# Designing a minibinder against a bacterial competence protein

Target sequence: MRFALLGGIRIEASLKLRAACPGCGAEVVAKCGKHITWHWAHLSRTHCDPWWEQETEWHRAWKNRFPQDWQEIPNRDRDSRELHIADVKTPSGLVIEFQRSTIHPDEIQAREAFYQTMIWVVDGCKNDADRFNFSNMRGRPNQDSIAQFQWFGQSTLFKRWHTTKPIFIDFGSEHGFWRILRFDLKTKRGLAGYVDIDGFVQLASSGTTDFSAVGGPASV

Starting binder: MLSEDEEKEERIRRQLKSFYDIYVEIKEAYREVEEKLEEGGGGNKEELEEEARFLYLQIQYFVQFIEDFIVKNGVSEEEAEEFFEKMEKV

Folding the sequences together gives this model.
Amino acid sequence: MRFALLGGIRIEASLKLRAACPGCGAEVVAKCGKHITWHWAHLSRTHCDPWWEQETEWHRAWKNRFPQDWQEIPNRDRDSRELHIADVKTPSGLVIEFQRSTIHPDEIQAREAFYQTMIWVVDGCKNDADRFNFSNMRGRPNQDSIAQFQWFGQSTLFKRWHTTKPIFIDFGSEHGFWRILRFDLKTKRGLAGYVDIDGFVQLASSGTTDFSAVGGPASV
Amino acid sequence: MLSEDEEKEERIRRQLKSFYDIYVEIKEAYREVEEKLEEGGGGNKEELEEEARFLYLQIQYFVQFIEDFIVKNGVSEEEAEEFFEKMEKV
């Protein structure tokens, strides 16, 4: 985690510090190696949120597009008392989850049910084959910046994303940021809309919570 | 140290396997389009010809991509030769 509580104040990891987890309140220690992104870790080494993904430079770079006060926001269900920490939660209540590792469809459904007003940003740079597959097998975008694509080989990136919430895939600066509108598991054909990252962040930061039309056709 | 090198080699092998699987599927798609064109193409001949050209170019670009990957990651000449021999059989 990037932030912990010391004296009720959110602080980043610093040498020789101990603090409290903002979610569960348990003791956390600063991990401040010369070759790592500095972060807080639970003494138990088990994160209190079972959905928590280990932060990478990709996660940190995405979170840095948003105010620090919106990052790593604890959410507790009043009835079940489930505790989960959102990567970003805007003041308007939009949760943005940054996902790099493989995730089971049942966990996707559970996260979407828990957060409800949320969107996914997925790391498409994990392997070179996914980038090649998308960038080279994509048709030319139309007037709405929507392109058809054909996926070849393994479709793990798309096969597991059975979601009711908008999904955006980050293929990096050379290959772009894309809303996935449709993917057919049988034919491995899909539709994707190009999305400007700065415009995406501006919409979320301005209080937009409904991203269903983002990256889609301008006139439905 | 040895663990780091072994992890790198395993990642490279998994990526090369993924590239082979992609290559097989592109080659199959290309062959299917060419077979339809040899049968006359029907009302879709112009679309099939464009698709065949696209797939042919993607095969050439993908071979170049694999060659660049091999050089960048220091894949041995022996392993690279074995890999391309498998691709030639497709």

All structures and outcomes here are computed predictions; none has been measured.

## Design 1

Problem. Binder Glu25, on helix 1, rests against target Phe152 and Gly153, hydrogen-bonds to the Gly153 backbone and forms a salt bridge with Lys188. What does Glu25Asp do?

Solution. Predicted binding is essentially unchanged, and Glu25 stays. Aspartate loses the packing against Gly153 but keeps the other interactions, while binder Asp21 gains contact with target Gln154. The preserved carboxylate probably explains the tolerance.

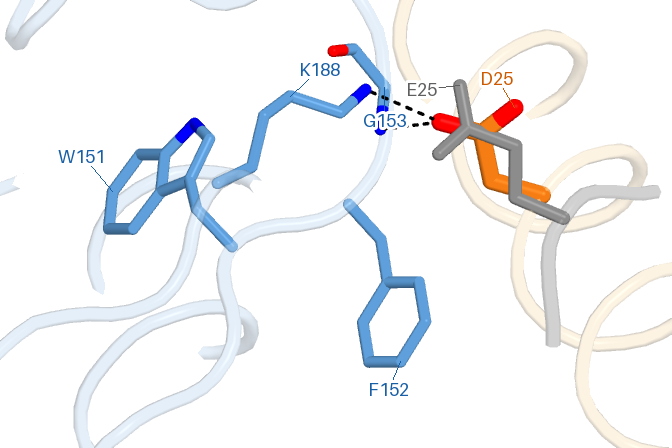
Glu25Asp, with the old side chain in gray, the new one in orange, and target Trp151, Phe152, Gly153 and Lys188 in blue. Here and below, any dashes link polar atoms that lie close in one sampled model; some don't hold up in repeat predictions, and the text doesn't count them.

## Design 2

Problem. Binder Ile22, on helix 1, lies against target Phe152. How does Ile22Asn fare?

Solution. It is predicted to bind worse and is dropped. No reliable pose emerges, but a polar amide is plausibly a poorer partner for an aromatic ring than isoleucine's hydrocarbon.

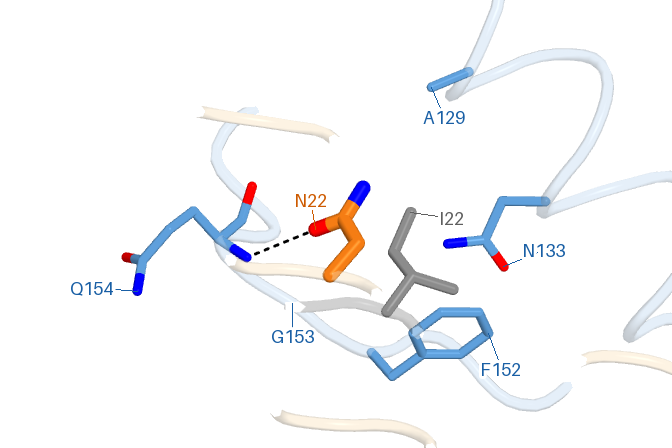
Ile22Asn beside target Ala129, Asn133 and Phe152.

## Design 3

Problem. On helix 2, binder Phe65 touches target Asp128 and Phe132. What follows from Phe65His?

Solution. The swap is predicted to be harmless, though it is not adopted. Histidine keeps the Phe132 contact and loses Asp128, while binder Ile22 picks up target Asn133. A smaller flat ring seems adequate here.

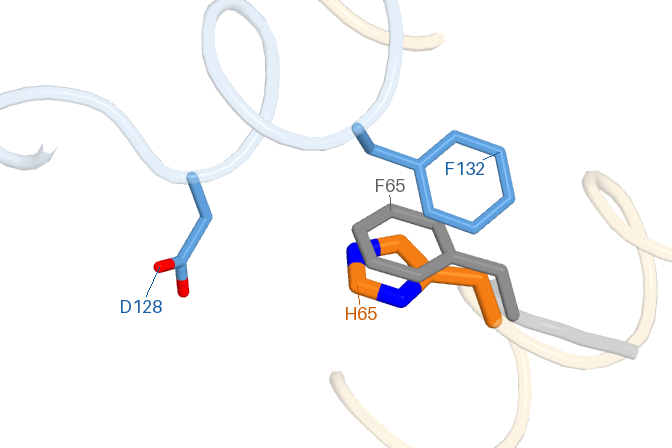
Phe65His with target Asp128 and Phe132.

## Design 4

Problem. Binder Gln58, on helix 2, sits against target Met137. What is the effect of Gln58Ile?

Solution. Predicted binding is reduced, so glutamine stays. The variant cannot be placed with confidence. Although isoleucine is hydrophobic like methionine, its branched shape may fit less well than glutamine's flexible, polar-tipped chain.

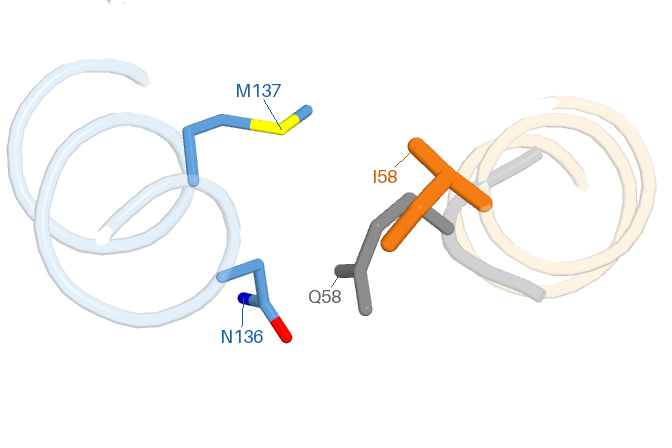
Gln58Ile near target Asn136 and Met137.

## Design 5

Problem. Ile22Thr puts a smaller branched residue at the binder's contact with target Phe152. How does the interface respond?

Solution. The modelled interface deteriorates, and the swap is discarded. There is no dependable structure to inspect. Threonine keeps the branching but has less nonpolar surface, suggesting that branching alone is insufficient.

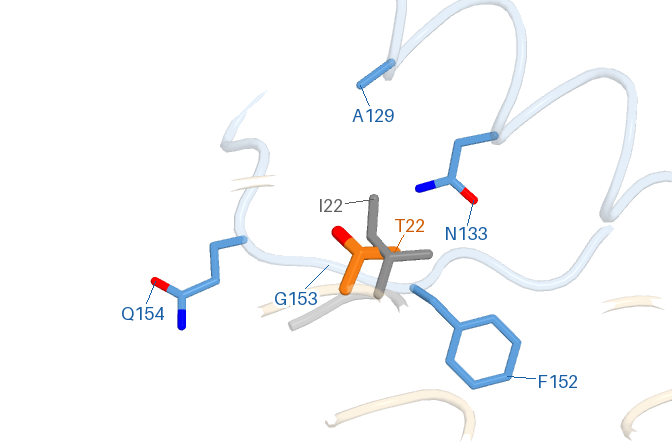
Ile22Thr with target Ala129, Asn133 and Phe152.

## Design 6

Problem. Glu25Lys reverses the charge of the binder residue that meets target Phe152, Gly153 and Lys188. What happens?

Solution. The swap is predicted to be harmful and is left behind. Its pose is uncertain, but lysine would presumably replace attraction to Lys188 with repulsion, and its side chain cannot accept a backbone hydrogen bond as either acid can.

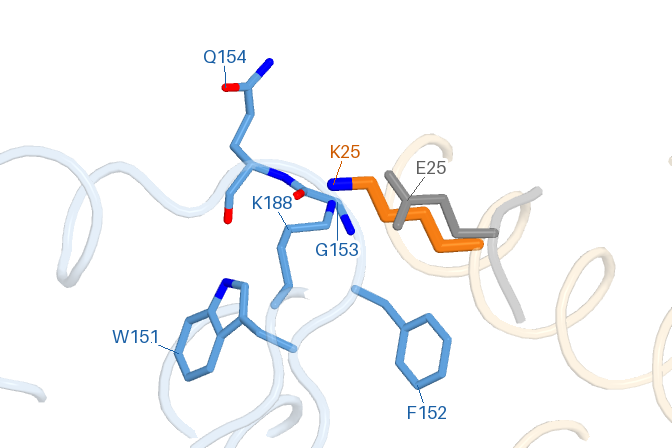
Glu25Lys laid onto the earlier design's pose, near target Phe152, Gly153 and Lys188.

## Design 7

Problem. What does Ile22Ser do at the binder position facing target Phe152?

Solution. This design is predicted to bind worse, so Ile22 remains. Its contacts cannot be assigned reliably. Three polar replacements now point the same way, probably because this spot needs hydrophobic bulk.

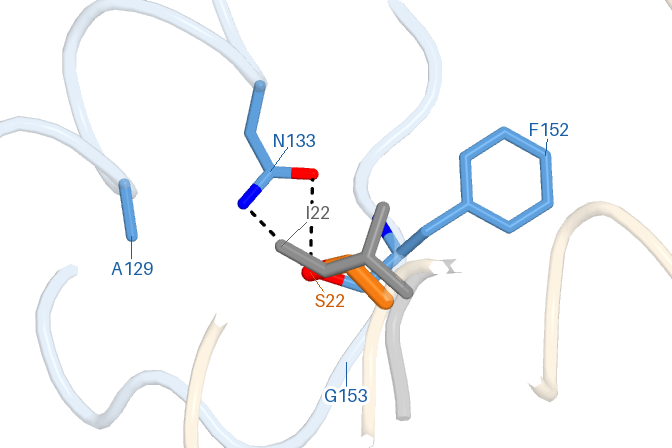
Ile22Ser alongside target Ala129, Asn133 and Phe152.

## Design 8

Problem. Phe65Tyr adds a hydroxyl to the binder ring touching target Asp128 and Phe132. How does it compare with the working design?

Solution. Predicted binding is reduced, and Phe65 is retained. No trustworthy pose shows why. Since histidine is tolerated, polarity alone is an unlikely cause; tyrosine's extra length may be hard to accommodate.

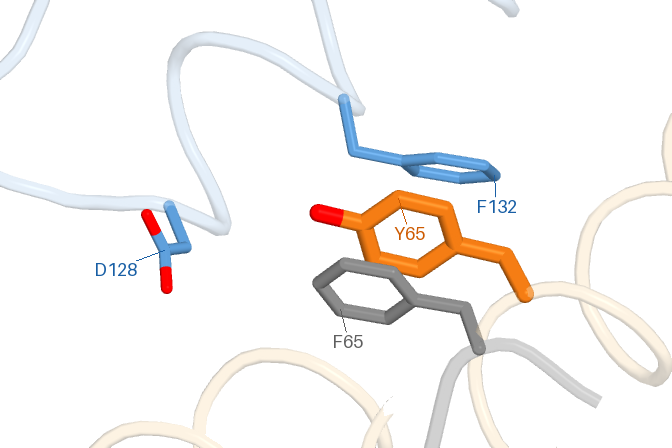
Phe65Tyr beside target Asp128 and Phe132.

## Design 9

Problem. Binder Glu51, on helix 2, has no consistent contact with the target. What does Glu51Arg bring?

Solution. Predicted binding is improved, and Arg51 enters the working design. It only grazes target Gln150, which hardly explains the gain. Longer reach or the change in charge may contribute.

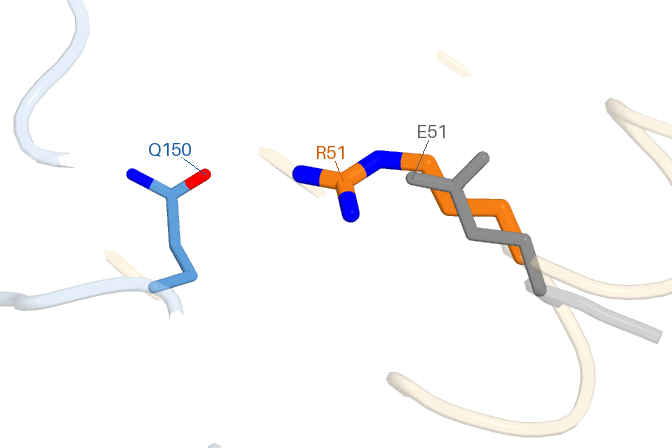
Glu51Arg with target Gln150.

## Design 10

Problem. In the working design, binder Gln58 touches both Asn136 and Met137 of the target. How does Gln58His fare?

Solution. The modelled interface deteriorates, and the swap is rejected. The bound arrangement is unclear. Histidine can form hydrogen bonds, but its rigid ring may not reproduce glutamine's reach and fit.

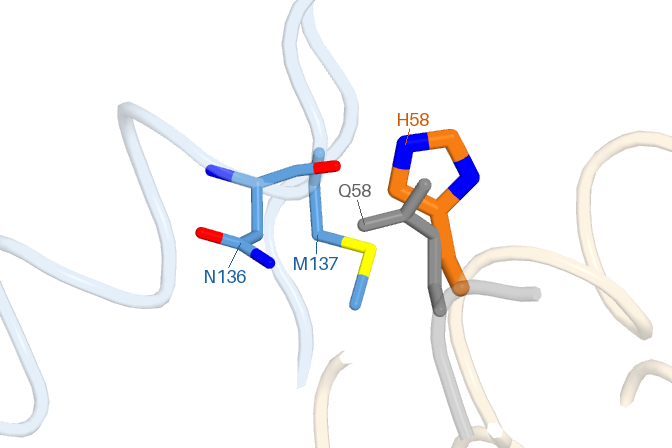
Gln58His next to target Asn136 and Met137.

## Design 11

Problem. Binder Ile22 still leans on target Phe152. What does Ile22Asn do with Arg51 present?

Solution. It is predicted to bind far worse than the working design and is dropped. Again no convincing pose appears. Arg51 evidently does not compensate for the likely loss of hydrophobic packing.

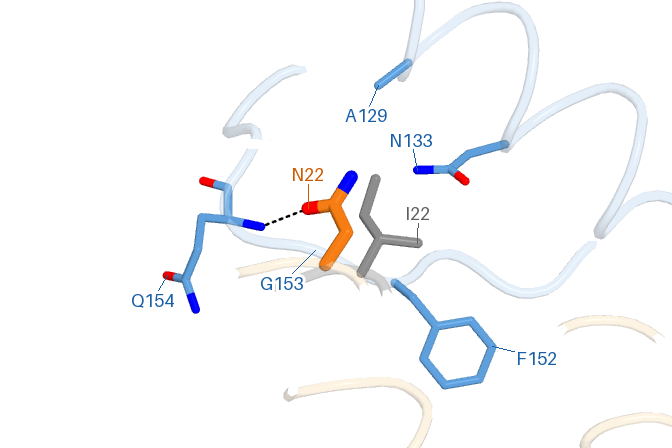
Ile22Asn among target Ala129, Asn133, Phe152, Gly153 and Gln154.

## Design 12

Problem. Binder Phe62, on helix 2, meets target Phe132. What happens when Phe62Ile replaces its ring with an aliphatic side chain?

Solution. Predicted binding is greatly improved, and the working design becomes Glu51Arg/Phe62Ile. Isoleucine still contacts Phe132. Elsewhere, binder Gln15, Phe19 and Ile22 gain contacts with target Asn127, Asp128 and Phe132, respectively, while binder Phe65 loses Asp128. The smaller residue may let helix 1 settle closer to the target.

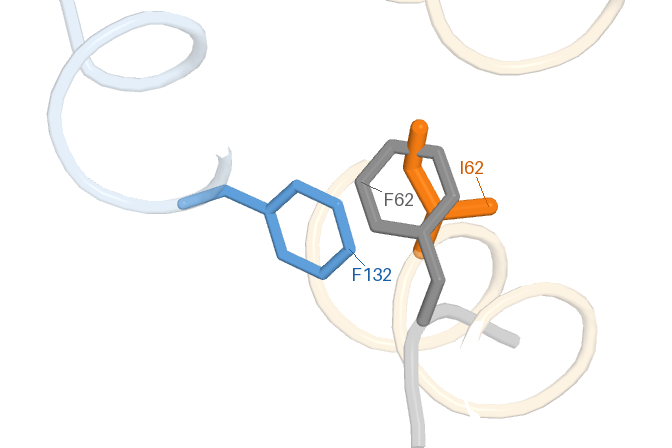
Phe62Ile against target Phe132.

## Design 13

Problem. Binder Gln58 now hydrogen-bonds to target Asn136 and rests on Met137. What is the effect of Gln58Phe?

Solution. The modelled interface deteriorates sharply, so Gln58 stays. Phenylalanine touches both target residues but cannot make the hydrogen bond. Binder Phe54 also loses target Met137, although binder Phe65 regains Asp128. Together with the isoleucine and histidine results, this suggests that the site prefers a slender, flexible amide.

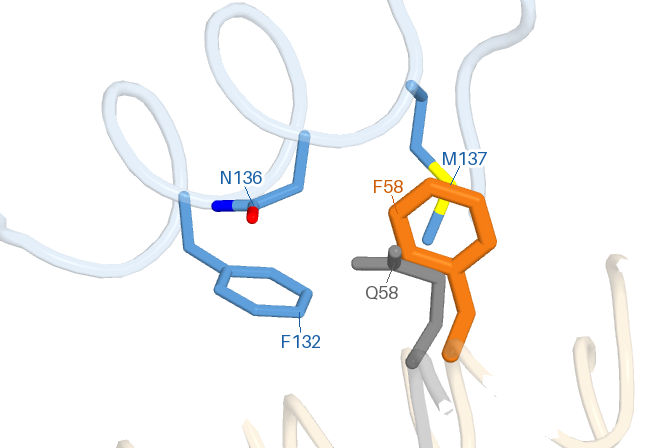
Gln58Phe with target Phe132, Asn136 and Met137.

## Design 14

Problem. Binder Ser18, on helix 1, only brushes target Asn127 and Ala129. What follows from Ser18Asp?

Solution. The swap is predicted to be helpful and joins the working design. Aspartate hydrogen-bonds to Asn127, and binder Glu25 gains a hydrogen bond to target Gln154. These bonds apparently outweigh the cost of placing a negative charge near target Asp130.

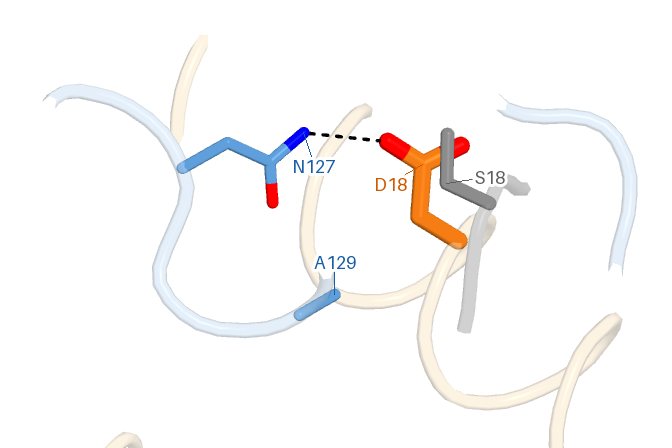
Ser18Asp beside target Asn127 and Ala129.

## Design 15

Problem. Binder Glu25 now engages target Gln154 as well as Phe152, Gly153 and Lys188. How does Glu25Asp fare in this setting?

Solution. Predicted binding is about the same, and the working design keeps glutamate. Aspartate gives up the Gln154 bond and the Gly153 packing, but retains the Phe152 contact, backbone hydrogen bond and salt bridge. Those retained interactions are probably the ones that matter most.

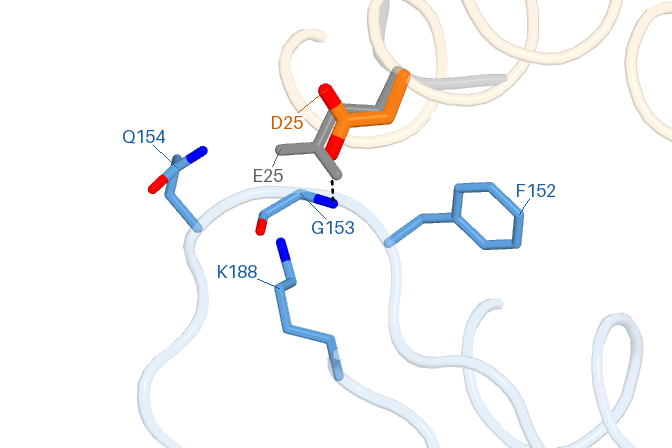
Glu25Asp with target Phe152, Gly153, Gln154 and Lys188.

## Design 16

Problem. Binder Tyr61, on helix 2, makes glancing contact with target Phe132 and Asn136. What does Tyr61Asp do?

Solution. It is predicted to be harmless but is not carried forward. Aspartate forms a hydrogen bond to Asn136. An added bond need not bring a net gain, perhaps because both partners must give up bonds to water.

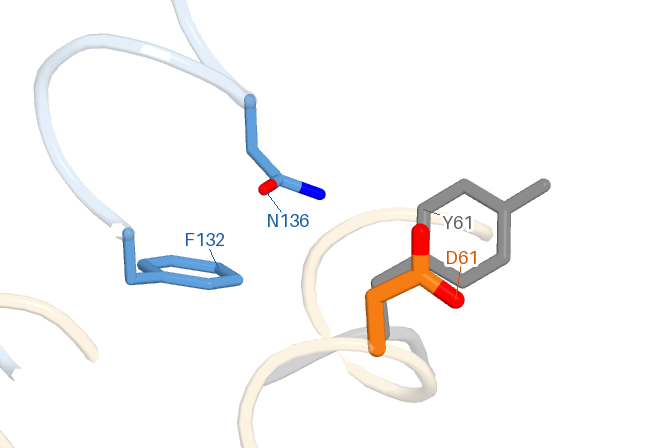
Tyr61Asp near target Phe132 and Asn136.

## What the target wants from a binder

The best design overall is Ser18Asp/Glu51Arg/Phe62Ile. It is predicted to bind far better than the start, and its interface is modelled with confidence.

Final binder: MLSEDEEKEERIRRQLKDFYDIYVEIKEAYREVEEKLEEGGGGNKEELEERARFLYLQIQYIVQFIEDFIVKNGVSEEEAEEFFEKMEKV

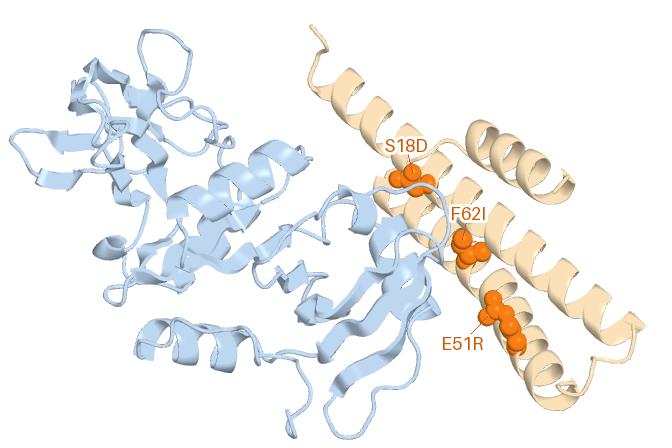
The final complex, with the target in pale blue, the binder in pale orange and the Ser18Asp/Glu51Arg/Phe62Ile side chains as orange spheres.

The predictions favor a hydrophobic center covering target Phe132, Met137 and Phe152. Binder Ile22 touches both rings, Ile26 spans Met137 and Phe152, and Phe54 adds to the cover of Met137, though the latter two positions are not varied. Against Phe132, binder position 62 does much better with isoleucine than phenylalanine, while position 65 accepts phenylalanine or histidine.

Around this center, they favor specific polar residues on the binder: either acid at 25 for target Lys188 and the Gly153 backbone, glutamine at 58 for Asn136 and Met137, and aspartate at 18 for Asn127. Arginine is preferred to glutamate at 51, where in the final model it hydrogen-bonds to target Gln150 despite lying near target Arg189.

The binder changes to avoid, according to the predictions, are small polar residues at 22, lysine at 25, isoleucine, histidine or phenylalanine at 58, and tyrosine at 65.